User: Here are the two sequences.

Target, a Rap1a immunity protein domain-containing protein from an unclassified Sphingomonas, possibly just one domain: MSVGTFLTRADALKAQGIGAMLSPEFAALRDEAKAATRQLRAEDEARRAAGKRPIACVPEGSSVGIMKMLDGLNALSPAEKKQPLKDGYARVLAKRYPCG

Starting nanobody (VHH): QVQLQESGGGLVQAGGSLRLSCAASGRTDNIYLMGWFRKAPGKEREFVAAIDYSDNKIYYADSVKGRFAFSRDNAKNTVYLQMNSLKPEDTAVYYCVAIREEPDGIKVFTLEVYWGQGTQVTVSS

Predicted complex (target, then binder):
Amino acid sequence: MSVGTFLTRADALKAQGIGAMLSPEFAALRDEAKAATRQLRAEDEARRAAGKRPIACVPEGSSVGIMKMLDGLNALSPAEKKQPLKDGYARVLAKRYPCG
Amino acid sequence: QVQLQESGGGLVQAGGSLRLSCAASGRTDNIYLMGWFRKAPGKEREFVAAIDYSDNKIYYADSVKGRFAFSRDNAKNTVYLQMNSLKPEDTAVYYCVAIREEPDGIKVFTLEVYWGQGTQVTVSS
């Protein structure tokens, strides 16, 4: 799923109000987000095993919550929004916590 | 992990009242939402009432507005559902639900959903 498609579906879900929480659409979007974080974790682990630069350099005690991630994804360029959700997550993290 | 324990269900006559409780334990920080859903036989699970922790607003399904009252006791990590003017249509298993932001190994939060075991509410005519 692209970043753009994810954001469009997330906005449509939010417009339905809190009664749509835990709907099939909520579950589908949550699963897409979890798949993106799982893929990103696997890529980061592979980079570290190969001695390569990590995806991002997050300081100890720092993290990105759901709302901050959504804000970061919305701020991506139109070209970046055409990319897979995993790549959008990677860009938001790399912009927020660069590795030098 | 969040554990949810419901209580307060039972059998009641139409027009009667019940009060449901849901105590949360374990990792109760970063809760985004707590609330109640219900499932009647042959029907899909439906939303009843919830609090959104981001704005502290309480929301109700239209079918229960004015009859049910949601409240929270932060000191006990417990939410309540006061159910008044009960109707046979309110017969269902009532589930407490919590949504929590869970960190992962890359310092990004995901949403995790926790359900209680459910408590039966039966309203006889």
């Amino acid at each position: 799923m692209s970043v753009g498609t994810f954001l469009t579906r997330a906005d449509a879900l939010k417009a339905q109000g809190i009664g749509a929480m835990l709907s099939p659409e909520f579950a589908a979007l949550r699963d897409e987000a979890k798949a993106a974080t799982r893929q990103l974790r696997a890529e980061d682990e592979a980079r570290r095993a190969a001695g390569k630069r990590p995806i991002a350099c997050v300081p100890e005690g720092s993290s990105v919550g759901i709302m901050k991630m959504l804000d970061g994804l919305n701020a991506l360029s139109p070209a970046e929004k055409k990319q897979p959700l995993k790549d959008g997550y990677a860009r938001v993290l790399a912009k927020r916590y660069p590795c030098g | 992990q969040v554990q949810l324990q419901e209580s307060g269900g039972g059998l009641v006559q139409a027009g009667g009242s019940l009060r449901l409780s849901c105590a949360a334990s374990g990792r109760t920080d970063n809760i985004y939402l707590m609330g109640w859903f219900r499932k009647a036989p042959g029907k899909e699970r439906e939303f009843v009432a919830a609090i959104d922790y981001s704005d502290n607003k309480i929301y109700y399904a239209d079918s229960v507005k004015g009859r049910f009252a949601f409240s929270r006791d932060n000191a006990k990590n417990t939410v309540y559902l006061q159910m008044n003017s009960l109707k046979p249509e309110d017969t269902a298993v009532y589930y407490c639900v919590a949504i929590r932001e869970e960190p992962d190994g890359i310092k990004v939060f995901t949403l995790e959903v926790y359900w209680g075991q459910g408590t039966q509410v039966t309203v006889s005519s």

Where do they meet?

Reply: The target offers a partly helical surface and a loop running from Val58 to Gly65. Its Ile18 and Leu22 meet the nanobody's framework and CDRs, while the nanobody's CDR3 lies along that loop and reaches target residues including Phe26, Lys34, Thr37 and Leu93. Numbering is sequential along each chain, not an antibody scheme.

Every structure and binding verdict here is a prediction from a modeled interface, not a measurement. Each candidate carries mutations in the nanobody and is compared with the incumbent, the best design so far.

User: What does p.Phe109Leu in CDR3 do?

Reply: The calculation favors it, and it becomes the incumbent. Like phenylalanine, leucine rests against the target's Ser63 and Gly65 and keeps a backbone hydrogen bond with Val64, but it also packs against Val64. The smaller side chain probably fits this loop more closely.

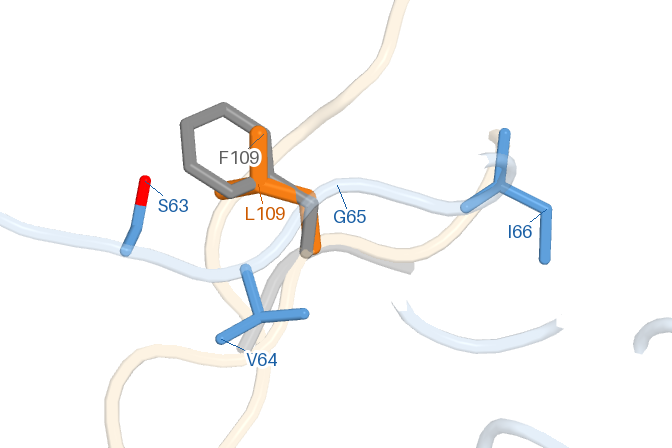
Close-up of p.Phe109Leu, with the old side chain in gray, the new one in orange and target residues Ser63 to Ile66 in blue. Dashes in these pictures mark polar contacts in a single prediction; a bond that most other predictions lack is treated as absent in the text.

User: And p.Lys107Leu, also in CDR3?

Reply: It ranks far worse. Leucine retains the contact with the target's Val58 and the backbone bond with Val64, but loses the Ser63 contact and a hydrogen bond to the Pro59 backbone. A long side chain with a polar tip seems better suited to this stretch of loop.

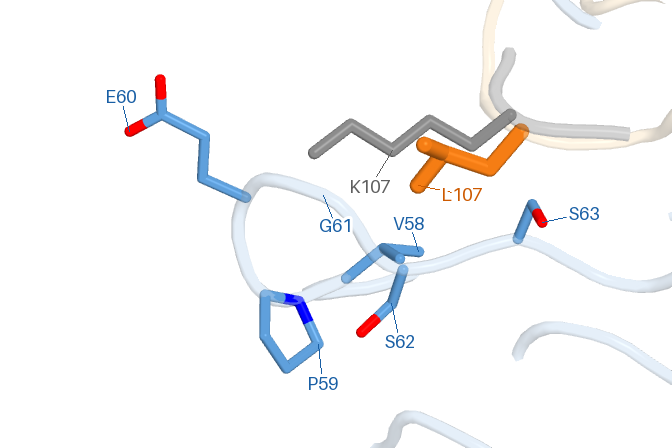
Close-up of p.Lys107Leu with target residues Val58 to Ser63.

User: How about p.Ile99Met with p.Val108Trp, both in CDR3?

Reply: The predicted effect is strongly negative. Ile99 only grazes the target's Met21 and Phe26, whereas Val108 nestles among Thr37, Met69, Tyr89 and Leu93. The candidate cannot be placed reliably, so there are no new contacts to compare. Tryptophan may crowd that pocket, but this pair cannot separate the mutations.

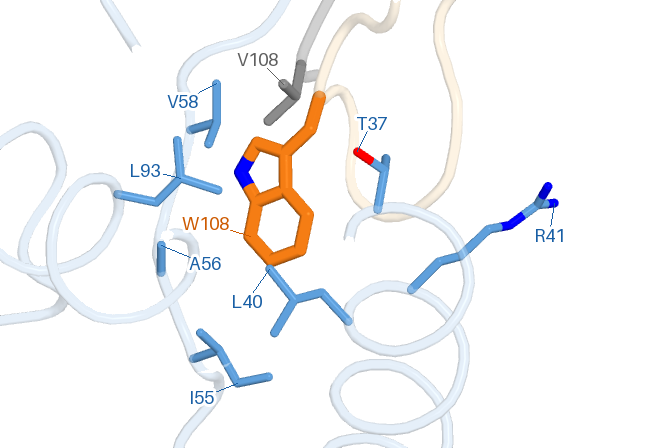
Close-up of p.Val108Trp with target residues including Thr37, Leu40 and Leu93.

User: What happens with p.Glu101Trp in CDR3?

Reply: The calculation disfavors it. Glutamate touches the target's Ile66 and hydrogen-bonds to its backbone. Tryptophan lies against Gly65 and Ile66 without that bond, while the nanobody's Glu112 gains packing against target Lys34. The added contact apparently does not replace the hydrogen bond.

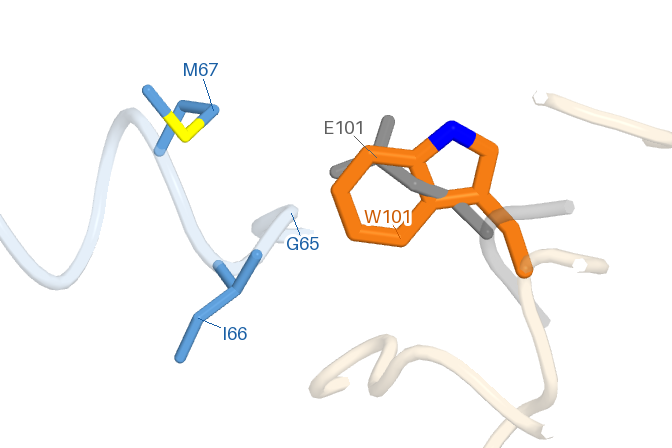
Close-up of p.Glu101Trp with the target's Gly65, Ile66 and Met67.

User: What about p.Tyr32Phe in CDR1?

Reply: This ranks better and joins p.Phe109Leu in the incumbent. Tyrosine brushes the target's Ile66 and Met67, and phenylalanine brushes Met21 and Ile66. Such faint contacts explain little, though shedding a hydroxyl may suit these nonpolar neighbors.

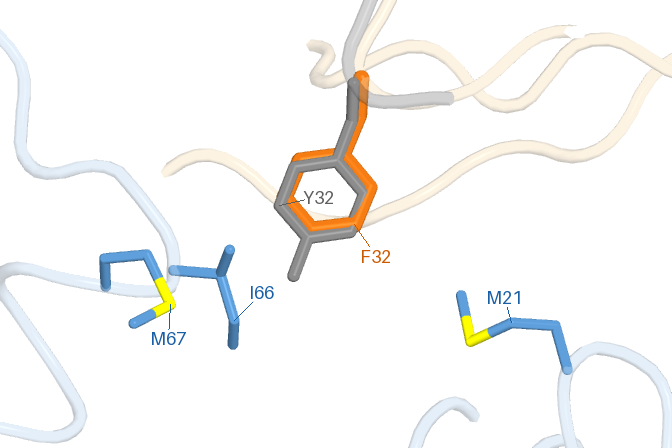
Close-up of p.Tyr32Phe with the target's Met21, Ile66 and Met67.

User: How does p.Tyr59Leu in CDR2 fare?

Reply: Its predicted effect is negative. Both side chains contact the target's Ile18, so no lost partner accounts for it. The broad aromatic ring may simply cover Ile18 better.

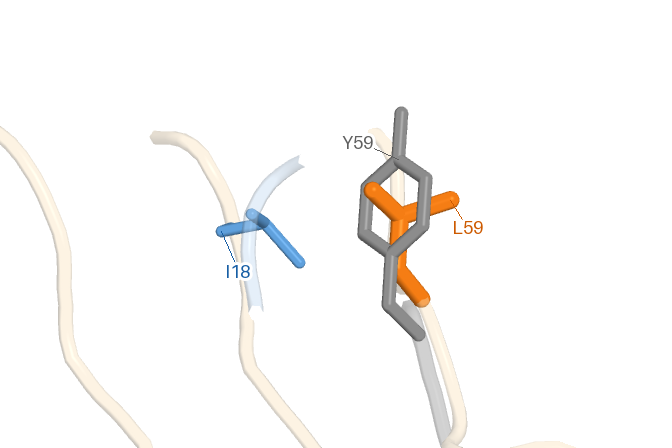
Close-up of p.Tyr59Leu with the target's Ile18.

User: And p.Asp104Gly in CDR3?

Reply: The ranking is essentially unchanged, so the incumbent stays. Aspartate hydrogen-bonds to the target's Thr37, while glycine only skims Thr37 and Arg41. That bond seems to offer little net benefit, perhaps because water serves aspartate just as well.

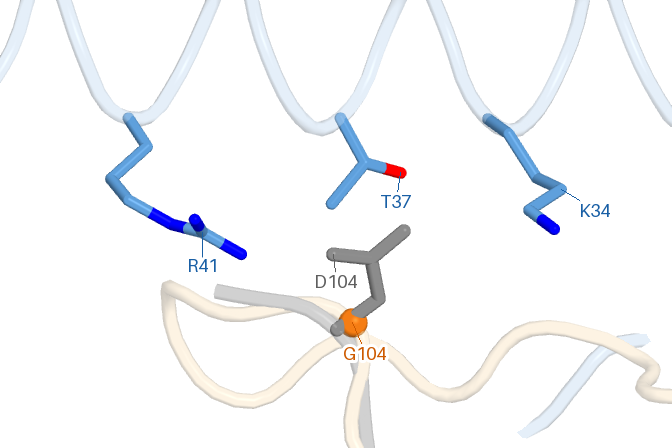
Close-up of p.Asp104Gly with the target's Lys34, Thr37 and Arg41.

User: What if p.Asp52Leu in CDR2 is combined with p.Asp104Thr?

Reply: The pair is favored, and both mutations enter the incumbent. Leu52 sits against the target's Ile18, which aspartate hardly reaches, and Thr104 exchanges the hydrogen bond with target Thr37 for packing. Elsewhere, the nanobody's Phe32 gains contact with Met67, its Ile106 with Thr37, and its Glu112 forms a salt bridge with Arg30. Replacing charges with closer nonpolar contact plausibly helps, but neither mutation can take the credit alone.

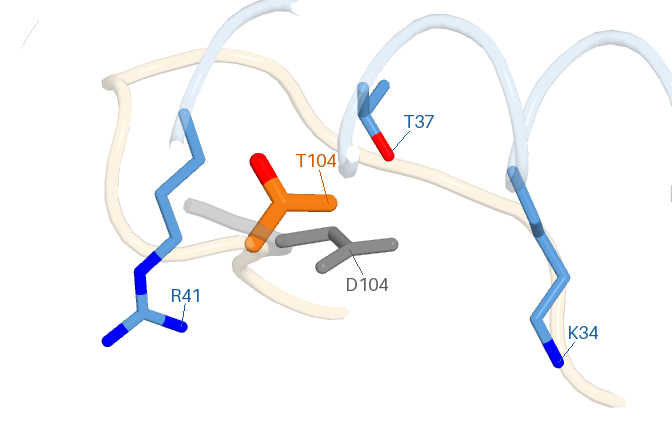
Close-up of p.Asp104Thr with the target's Lys34, Thr37 and Arg41.

User: What does p.Leu111Ile in CDR3 do?

Reply: It ranks worse. Isoleucine meets the same target residues as leucine, Phe26, Arg30 and Ile66, so the contacts leave the drop unexplained. Branching closer to the backbone may make for a poorer fit.

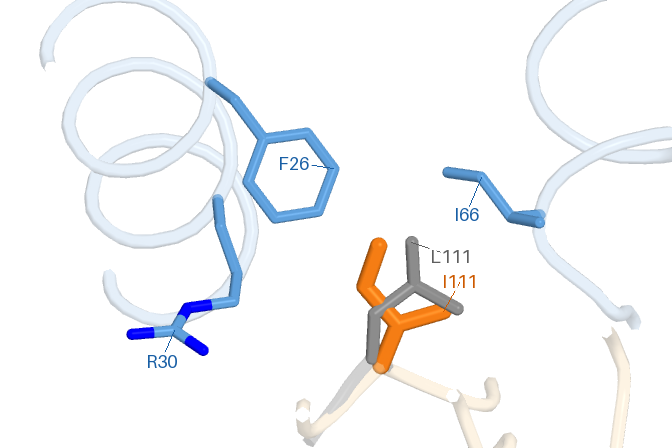
Close-up of p.Leu111Ile with the target's Phe26, Arg30 and Ile66.

User: And p.Lys107His together with p.Leu111Trp?

Reply: The calculation disfavors this pair. His107 keeps the contacts with the target's Val58 and Val64 and adds a hydrogen bond to the Ser62 backbone. Trp111 retains Phe26 and Ile66 and trades Arg30 for Met21 and Met67, which lose contact with the nanobody's Ile99 and Phe32, respectively. The large ring may displace its neighbors, though histidine could also contribute.

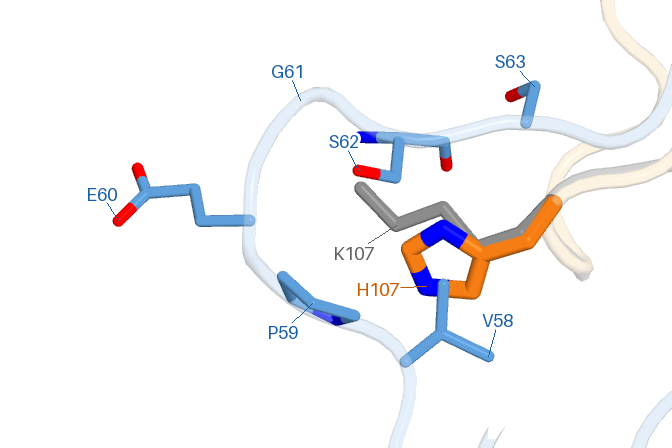
Close-up of p.Lys107His with target residues Val58 to Ser63.

User: How about p.Leu111Gln?

Reply: The predicted effect is negative. Glutamine holds on to the target's Arg30 but gives up Phe26 and Ile66. The nanobody also loses Ile99's contact with Met21, Val113's with Phe26 and Glu112's salt bridge with Arg30. A polar amide seems a poor match for this largely hydrophobic patch.

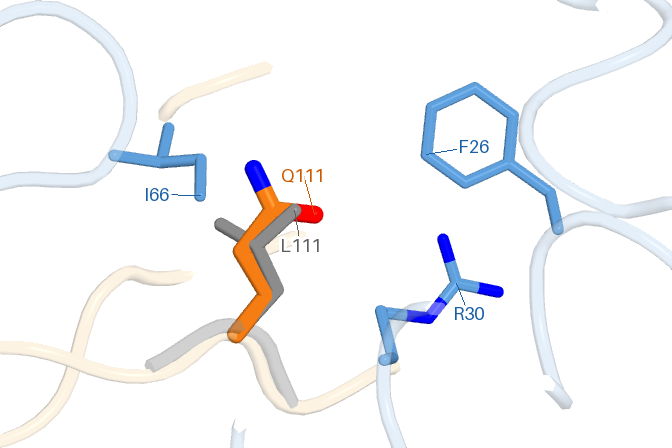
Close-up of p.Leu111Gln with the target's Phe26, Arg30 and Ile66.

User: What comes of p.Leu111Gly?

Reply: It is strongly disfavored. Glycine leaves the target's Phe26 and scarcely reaches Arg30 and Ile66. The nanobody's Ile106, Glu112 and Val113 lose Thr37, Arg30 and Phe26, respectively, and new contacts with target Gly19, Asp44 and Ser63 do not compensate. Removing the side chain probably leaves a gap and loosens CDR3.

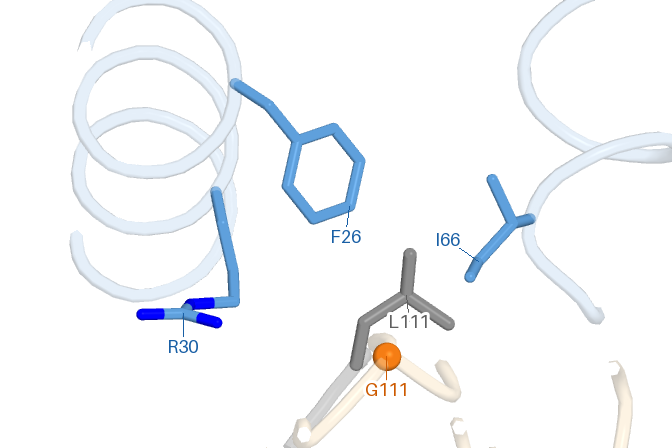
Close-up of p.Leu111Gly with the target's Phe26, Arg30 and Ile66.

User: What about p.Val97Met in CDR3 with p.Leu111Asp?

Reply: This candidate ranks far worse. In the incumbent, Val97 touches the target's Leu22 and Leu111 fills the patch by Phe26 and Ile66; with both mutations, no trustworthy binding arrangement emerges. A charge in that patch is a likely cost, consistent with the glutamine result, but methionine's share is unknown.

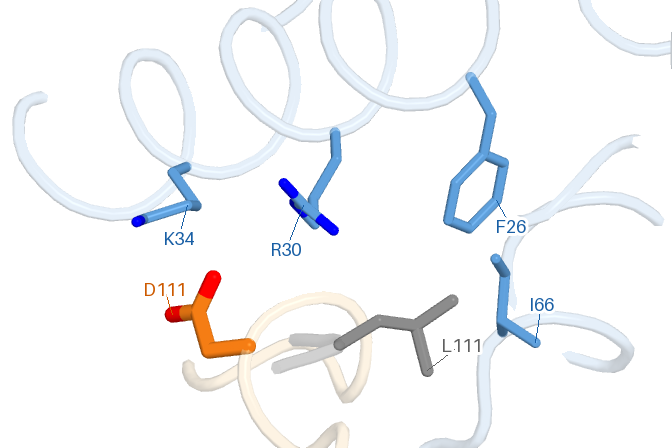
Close-up of p.Leu111Asp with the target's Phe26, Arg30, Lys34 and Ile66.

User: And p.Leu52His with p.Ile99Thr?

Reply: Together they have a negative predicted effect. Histidine still contacts the target's Ile18, but threonine loses Leu22 and only brushes Met21. The nanobody's Val113 also loses Phe26, although Leu33 gains Met21 and Glu101 gains packing against Ile66. Both mutations put polar groups against nonpolar surface, and either could be responsible.

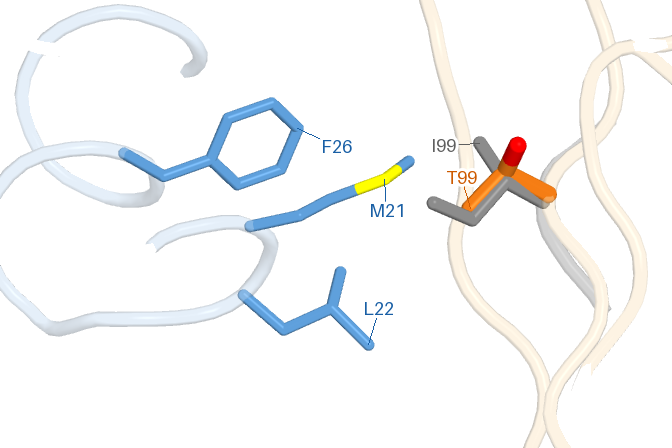
Close-up of p.Ile99Thr with the target's Met21, Leu22 and Phe26.

User: How does p.Thr110Val in CDR3 compare?

Reply: The predicted effect is neutral, and threonine stays. These similarly shaped side chains both lean on the target's Lys34, suggesting that the hydroxyl matters little here.

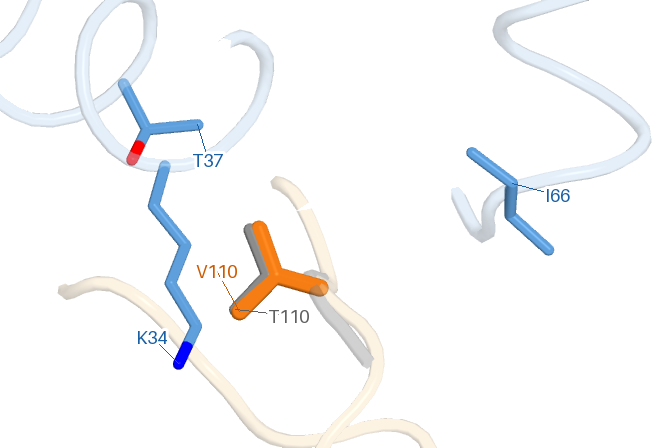
Close-up of p.Thr110Val with the target's Lys34, Thr37 and Ile66.

User: What happens with p.Leu111Phe plus its neighbor p.Glu112Tyr?

Reply: The calculation strongly disfavors them. Phe111 keeps leucine's target partners and adds Met21, but Tyr112 merely rests against Lys34, where glutamate forms salt bridges with both Arg30 and Lys34. The nanobody's Val113 also loses Phe26. Lost charge pairing is a plausible cause, possibly compounded by crowding at 111.

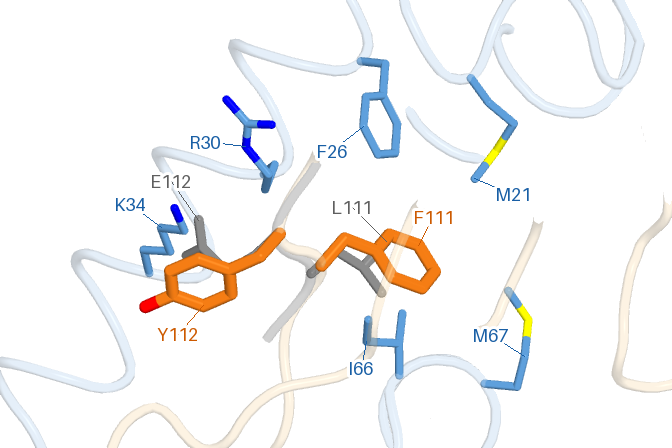
Close-up of p.Leu111Phe and p.Glu112Tyr with target residues including Phe26, Arg30, Lys34 and Ile66.

User: And p.Leu109Ser?

Reply: It ranks worse. The backbone bond with the target's Val64 survives, but packing against Ser63 and Gly65 disappears. The nanobody's Lys107 and Glu101 pick up packing with Ser63 and Ile66, while Ile99 loses Met21 and Glu112 loses Arg30. Since leucine also outranks phenylalanine, this position seems to suit a medium-sized hydrophobic side chain.

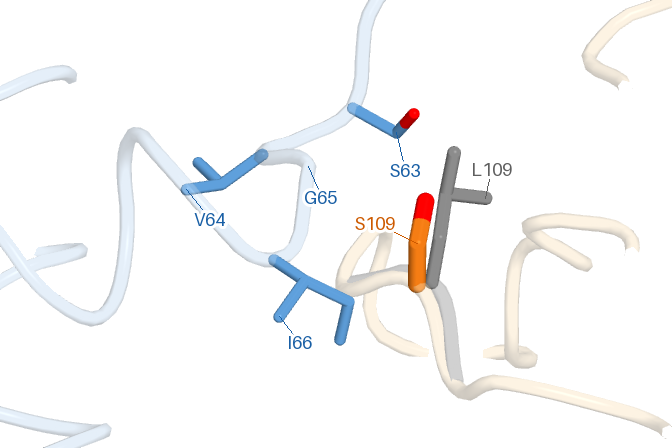
Close-up of p.Leu109Ser with target residues Ser63 to Ile66.

User: What about p.Leu52Ile with p.Leu111Lys?

Reply: The predicted effect is large and negative. Ile52 keeps the target's Ile18, while Lys111 retains Phe26 and Ile66 and swaps Arg30 for Met21. The nanobody's Glu101 loses its bond to the Ile66 backbone, Phe32 loses Met67, and Ile106 shifts from Thr37 toward Asp44. A positive charge on hydrophobic surface near Arg30 is the likelier problem, though the mutations are not separated.

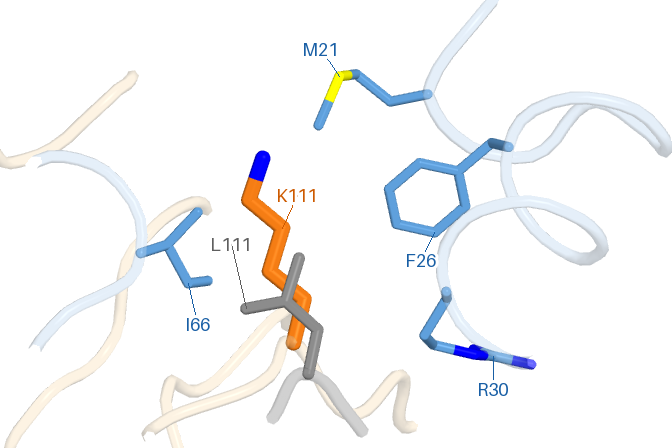
Close-up of p.Leu111Lys with the target's Met21, Phe26, Arg30 and Ile66.

User: And p.Val108Trp on its own?

Reply: It ranks far worse. Tryptophan keeps the target's Thr37, Met69, Tyr89 and Leu93 and adds Val64, but the nanobody's Val97 loses Leu22 and Ile106 again trades Thr37 for Asp44. The ring seems too large to fit without shifting CDR3. It could therefore account for the earlier result with p.Ile99Met, although the incumbent has since changed.

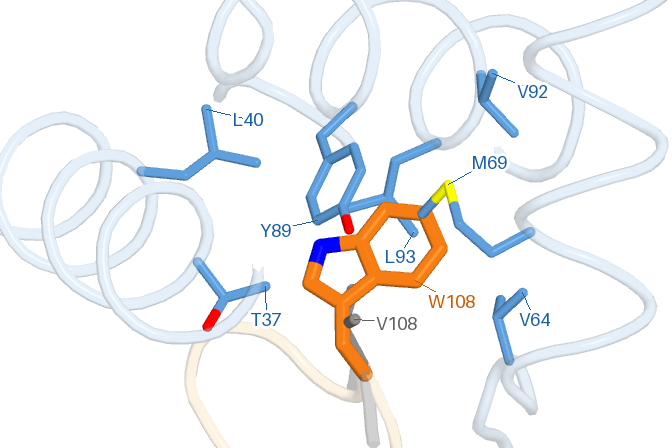
Close-up of p.Val108Trp with target residues including Thr37, Val64, Met69, Tyr89 and Leu93.

User: Which design is best overall?

Reply: The one carrying p.Tyr32Phe, p.Asp52Leu, p.Asp104Thr and p.Phe109Leu. It ranks far better than the start, and its interface is predicted with confidence.

Its sequence is: QVQLQESGGGLVQAGGSLRLSCAASGRTDNIFLMGWFRKAPGKEREFVAAILYSDNKIYYADSVKGRFAFSRDNAKNTVYLQMNSLKPEDTAVYYCVAIREEPTGIKVLTLEVYWGQGTQVTVSS

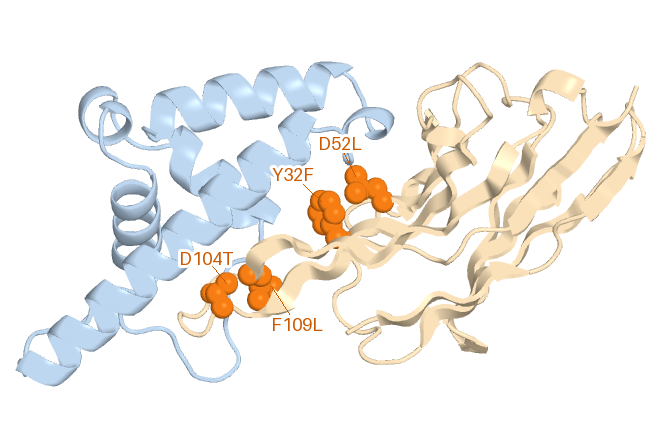
The whole final complex, with the target in pale blue, the nanobody in pale orange and the side chains that differ from the start as orange spheres.

User: So what does this target want from a binder?

Reply: The predictions favor closely fitting hydrophobic side chains, especially in CDR3. The nanobody's Val108 suits the pocket of target Thr37, Met69, Tyr89 and Leu93. Leu109 suits the loop at Ser63 to Gly65, and Leu111 the patch of Phe26, Arg30 and Ile66, where even isoleucine is disfavored.

They also favor nonpolar cover for the target's Ile18, Met21, Leu22 and Met67, supplied by nanobody residues including Phe32, Leu52, Tyr59, Val97 and Ile99. The evidence at 52, 97 and 99 comes only from paired mutations.

The favored polar features are Glu101 bonding to the target's Ile66 backbone, a long lysine at 107, and backbone bonds from 107 and 109 to target Val64. Glu112 facing Arg30 and Lys34 probably belongs with them. Positions 104 and 110 look more tolerant.

The calculation argues against tryptophan at 101 or 108, leucine at 59 or 107, serine at 109, and a polar or missing side chain at 111. Bulky or charged residues at 111 also fare poorly, though only in pairs. Reaching more target residues is no guarantee of better predicted binding when neighboring contacts are disturbed.